Student: The target is 4-carboxymuconolactone decarboxylase from an Acidobacteriota bacterium.

Target sequence: MPDDARYQRGRAKLKQMLGELGEQAVENIARISPDMAHYVVEFIFGDIHCRSGLDLKTREIAAVVALVSRGGVEPQLRTHLHGAMNVGWSEQEIIELMIELAVYAGFSAALNGLYAARDVFAERAAKARISSAK

Starting nanobody, numbered sequentially: QVQLVESGGGSVQAGGSLRLSCAASGSLSSDTLIGWYRQAPGKQRELVAAINRDGNSAYADFVKGRFTISRDNAKNTVYLQMNSLKPEDTAVYYCKAFSVGDGYGVYLENYWGQGTQVTVSS

In silico complex, binder last:
């Protein structure tokens, strides 16, 4: 059902939030399971992320908190750390979040969050240097 | 699906040189960067250098001009030329494909190689 209204709304939202690389990531999922890719697009982006109850900045930091606390989902955590910074969370604010998470999720999870954040910070700095150097 | 295979690691005396290779199989978007990371025993993994499809590159400050990242698009291969090696460069070196940026930087997958050992003896 790739052409229904939920799917089309989800594709538009996915592009708005994650750009071309978000679409590529969904295409990668589709090569394994077209149905799973369809569910990702329509449910996550078409249904949930189109809701107005939380702004995008709040949604991204909530995702980071959940993924750090859950553990075992490092690719998704790194994705949402990039996403949080794209929507305005600073490096220092993310560090403060990880410090606070030691209280609620324990030091092991919080330290894993800090290490993922360090990698994300380094990748973003490398990209900025590459773009400015031409 | 993308796979990255590192090669070129080994043992060398301080002051020596090594060239690491990262062969990529599969299709990467034009916005994907390939980076070299390293992890020394007991230390955290750190980015060493990154390069885009057009050959533009960035380096960590500790490199201080000793390493050069380059690529051969015809072979889909990225190289790290490491000169003036020091014992503190001893680490496992990893190749990673990643994307960064406001609409491009959020990637549901990251691709890592399995790593290649570099040992620098004094």

Tutor: All structures and binding outcomes here are predictions from modeled interfaces, not measurements.

Student: What do the nanobody substitutions S99V, G101P and Y104F do together?

Tutor: This CDR3 mutant is predicted to bind more tightly and becomes the current lead. Y104 only grazes target L18, whereas F104 nestles against target M17, L18, H49, L56 and E60. P101 keeps the backbone hydrogen bond to target N86 and adds contact with H82, while position 99 loses touch with target L21. Dropping the hydroxyl may ease burial at 104, but no substitution is isolated.

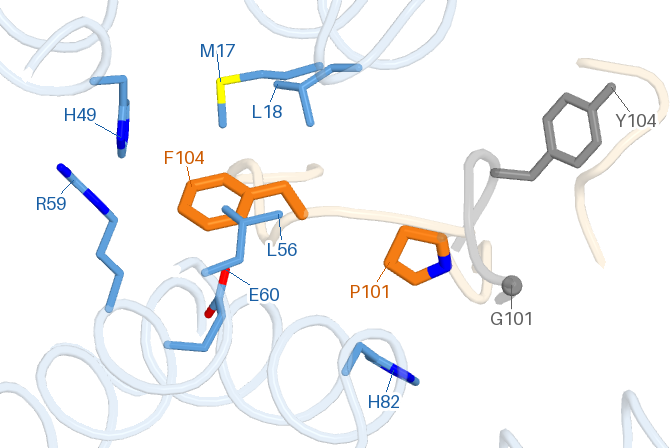
Y104F and G101P near target M17, L18, L56 and H82, with the old binder laid onto the new pose, old side chains gray, new ones orange and target residues blue. These views use one predicted model apiece and draw its polar contacts as dashes; the text counts only contacts that most of the models share.

Student: What about V106F?

Tutor: It brings a predicted gain and is carried forward. The valine rests against target L18 alone; the phenylalanine also reaches A25, V26, I29, V40 and F45, and its backbone hydrogen-bonds to T79. The ring probably fills a hydrophobic pocket that valine leaves largely empty.

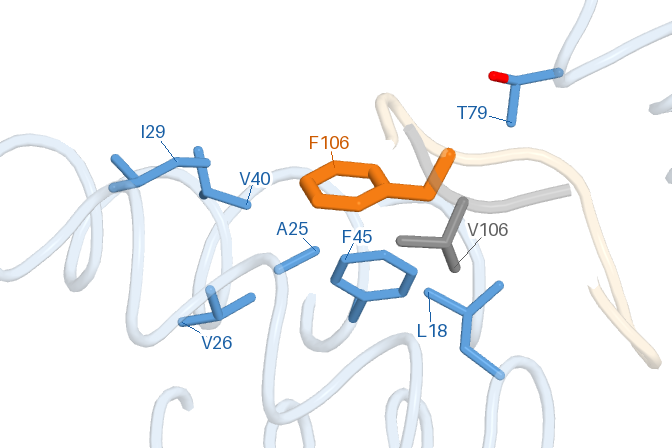
V106F with target L18, I29, V40 and F45.

Student: And E109P?

Tutor: The calculation favors it, so it joins the current lead. The glutamate merely brushes target N28, and the proline has no lasting contact. Elsewhere, binder R45 gains a salt bridge to target E74. The benefit may be indirect, perhaps from a stiffer loop.

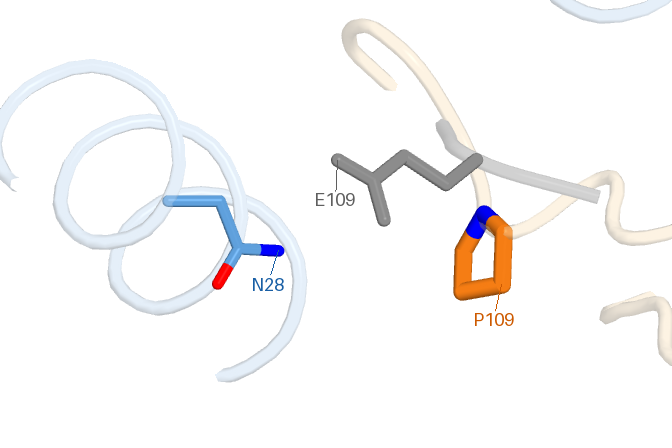
E109P beside target N28.

Student: How does F104L with N110M fare?

Tutor: It outperforms the current lead in silico and replaces it. L104 keeps the phenylalanine's contacts with target M17, L56, E60, G83 and V87, including a backbone hydrogen bond to M17. Position 110 trades a hydrogen bond to target R78 for methionine packing against P75 and R78. That nonpolar contact may help, though the credit can't be divided.

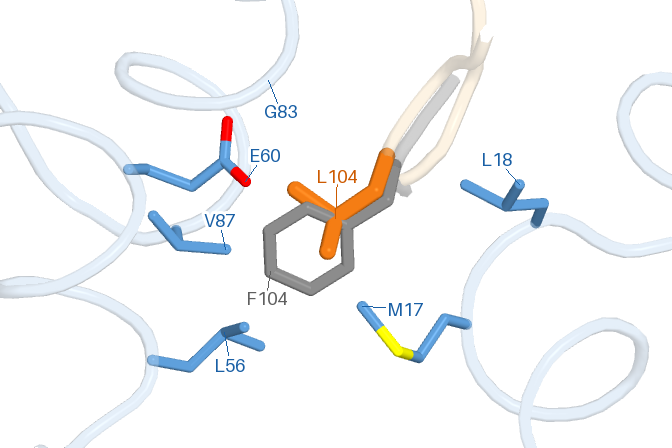
F104L among target M17, L56, E60, G83 and V87.

Student: What happens with L33F and L104P?

Tutor: The pair is predicted to bind more weakly, so the current lead stays. In CDR1, F33 adds target I130 to the existing K127 contact. P104, however, loses target G83, V87 and the backbone bond to M17. Proline has no amide hydrogen to donate, which may contribute.

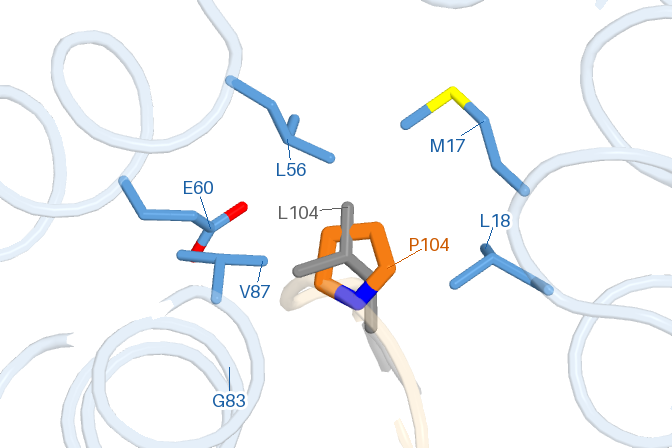
L104P with target M17, L56, G83 and V87.

Student: And L108Y?

Tutor: The prediction is essentially unchanged, and the substitution isn't kept. Tyrosine still touches target T79 and adds L21 and A25, but the backbone hydrogen bond to T79 goes, and binder L104 loses some packing. These changes plausibly cancel.

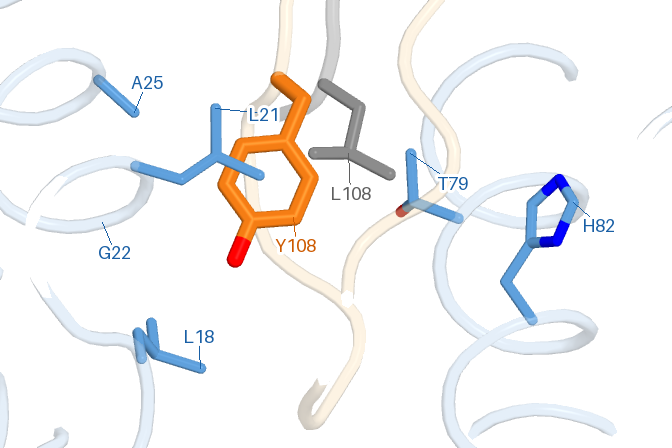
L108Y near target L21, A25 and T79.

Student: What of S57W, F98T and V99S?

Tutor: They give a large predicted loss. F98 lies against target E123, which the smaller threonine hardly reaches. Position 57 only skims target I130 before and after, and position 99 still meets target L21. Lost packing at 98 is a possible cause, but it isn't isolated.

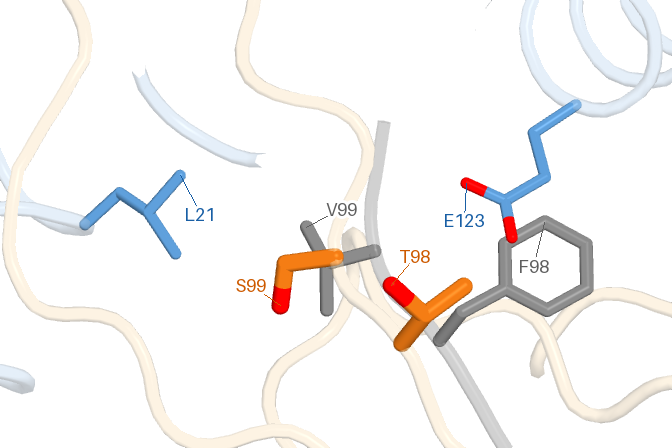
V99S and F98T with target L21 and E123.

Student: How about F98W with L108V?

Tutor: This mutant underperforms in silico. W98 still contacts target E123, and V108 keeps both the packing and the backbone bond at target T79. Binder L47 and V100 lose contact with E123, so the bigger ring may disturb its neighbors, though valine could also be responsible.

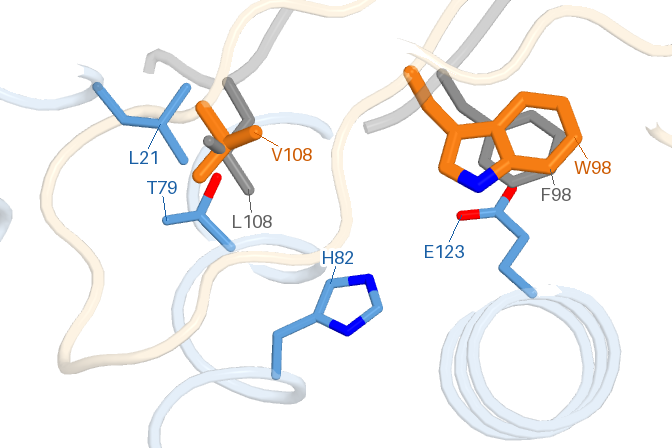
L108V and F98W with target T79 and E123.

Student: What does K96R do?

Tutor: It is disfavored by the calculation. Both side chains form a salt bridge with target E123 and sit near the like-charged R78. Binder E46 loses its salt bridge to target R118, and binder L47 slips off E123. Arginine's bulkier tip may fit less well here, despite the same charge.

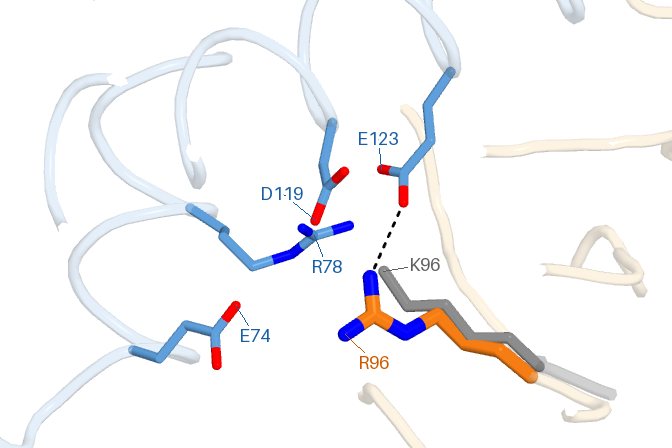
K96R among target E74, R78, D119 and E123.

Student: And D31I, in CDR1?

Tutor: The predicted loss is large, and no reliable binding arrangement emerges. The aspartate only grazes target L21, so its contacts don't explain this.

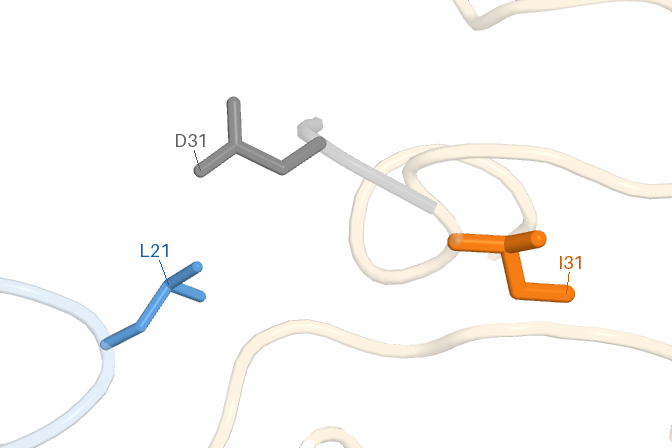
D31I near target L21, with the mutant laid onto the earlier design's pose.

Student: What about L108P?

Tutor: It is predicted to bind far more weakly. Leucine lies against target T79 and hydrogen-bonds to it through the backbone; proline does neither, just brushing A25 and N28. Binder F106 and Y107 also lose contacts. Since tyrosine gives up that bond at no net cost, lost packing or a distorted loop probably matters too.

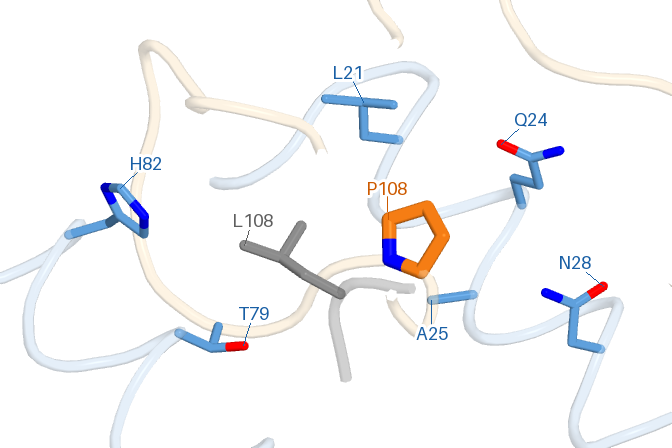
L108P with target A25, N28 and T79.

Student: How do D31A, S57D and Y107G fare?

Tutor: They underperform badly in silico. Y107 rests against target Q76, which glycine scarcely reaches. A31 has no stable contact, and position 57 remains marginal at target I130. Framework salt bridges to target E74 and R118 also go. Glycine may loosen the loop, but position 31 is suspect too, given D31I.

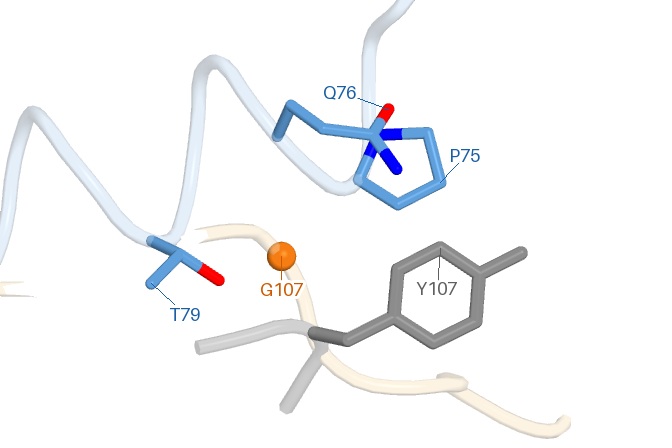
Y107G near target P75, Q76 and T79.

Student: And V99R with V100D?

Tutor: The calculation strongly disfavors them and finds no trustworthy pose. In the current lead, V99 touches target L21, while V100 sits among target H82, E123, R124 and K127. Charges may be costly in these close-packed spots, especially an aspartate beside E123.

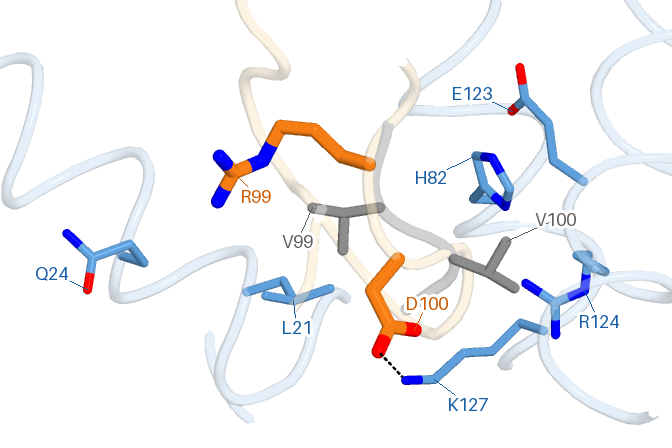
V100D and V99R with target L21, H82, E123 and K127.

Student: What about N56K, L104Y and F106V?

Tutor: The result is a predicted loss. K56, like the asparagine, hardly meets the target. Y104 keeps leucine's packing but not the backbone bond to target M17. V106 holds only target F45, giving up L18, I29, V40 and I44. Emptying that pocket likely hurts, consistent with V106F alone.

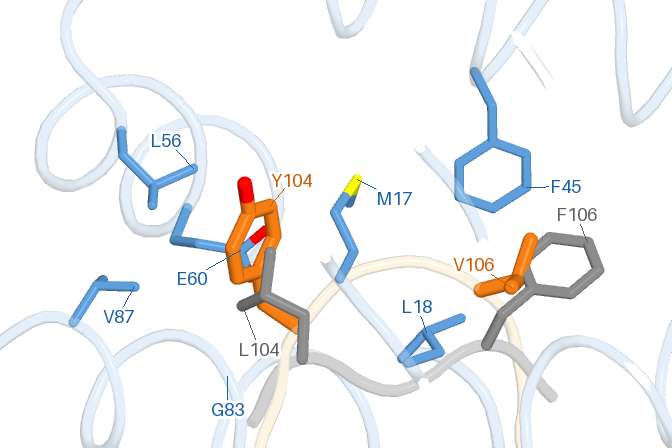
L104Y and F106V with target M17, L18, F45 and L56.

Student: And F98V, P101H and L104F?

Tutor: This mutant is predicted to bind much more weakly. V98 still touches target E123, and H101 keeps proline's contacts while adding a hydrogen bond to the target T79 backbone. F104 exchanges target G83 and V87 for H49, R59 and H80. Binder R45 loses its salt bridges to target E74 and D119. Earlier leads carry F104, so suspicion leans toward 98 or 101.

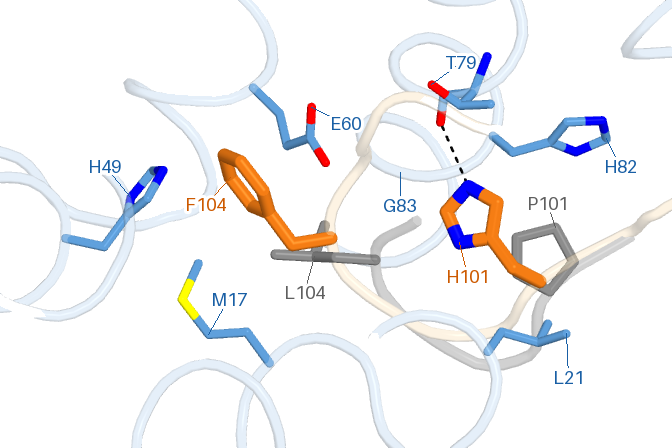
L104F and P101H with target M17, H49, T79 and H82.

Student: What happens with V100D, L104T and F106Y?

Tutor: There is a large predicted loss, and the pose shifts. D100 forms a salt bridge with target K127 but forfeits valine's packing. T104 hydrogen-bonds to target M17 and N86 yet loses L56, E60, G83 and V87, and Y106 loses target I29, V40 and I44. The new polar bonds apparently can't replace the nonpolar contact.

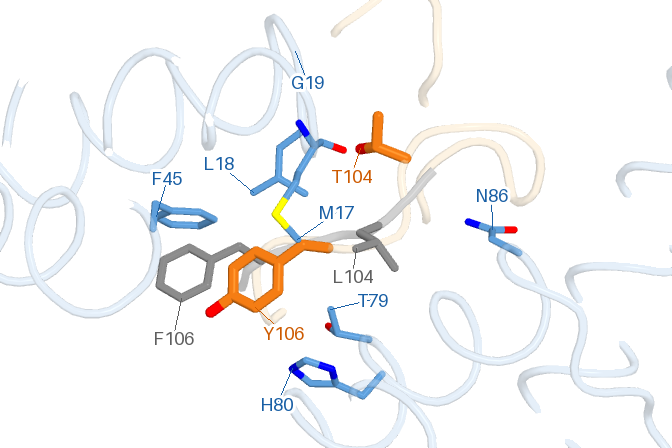
F106Y and L104T with target M17, L18, F45 and N86.

Student: Which design is best overall?

Tutor: The one carrying S99V, G101P, Y104L, V106F, E109P and N110M. It is predicted to bind far more tightly than the starting nanobody, with a confidently modeled interface.

Final sequence: QVQLVESGGGSVQAGGSLRLSCAASGSLSSDTLIGWYRQAPGKQRELVAAINRDGNSAYADFVKGRFTISRDNAKNTVYLQMNSLKPEDTAVYYCKAFVVPDGLGFYLPMYWGQGTQVTVSS

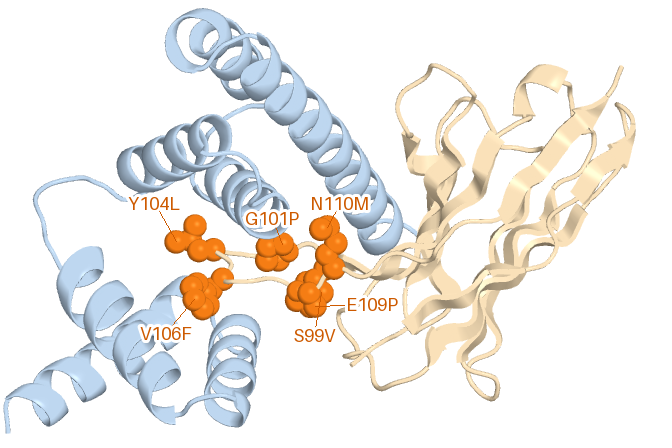
The final complex, with the target pale blue, the binder pale orange and side chains that differ from the start as orange spheres.

Student: So what does this target want from a binder?

Tutor: The predictions favor a largely nonpolar CDR3 against its helices. The clearest case is phenylalanine at binder 106, among target L18, I29, V40, I44 and F45. Proline at 109 also helps by itself. With less isolated evidence, they favor leucine at 104 by target M17 and V87, valine at 100 by H82 and K127, proline at 101, and methionine at 110 by P75 and R78. Position 108 accepts leucine or tyrosine against target T79.

They also favor keeping binder D31, F98 and Y107, along with the salt bridges from binder K96 to target E123, R45 to E74 and D119, and E46 to R118. They disfavor proline at 108, arginine at 96, isoleucine at 31, and combinations that put charge at 100 or shrink 98 or 106.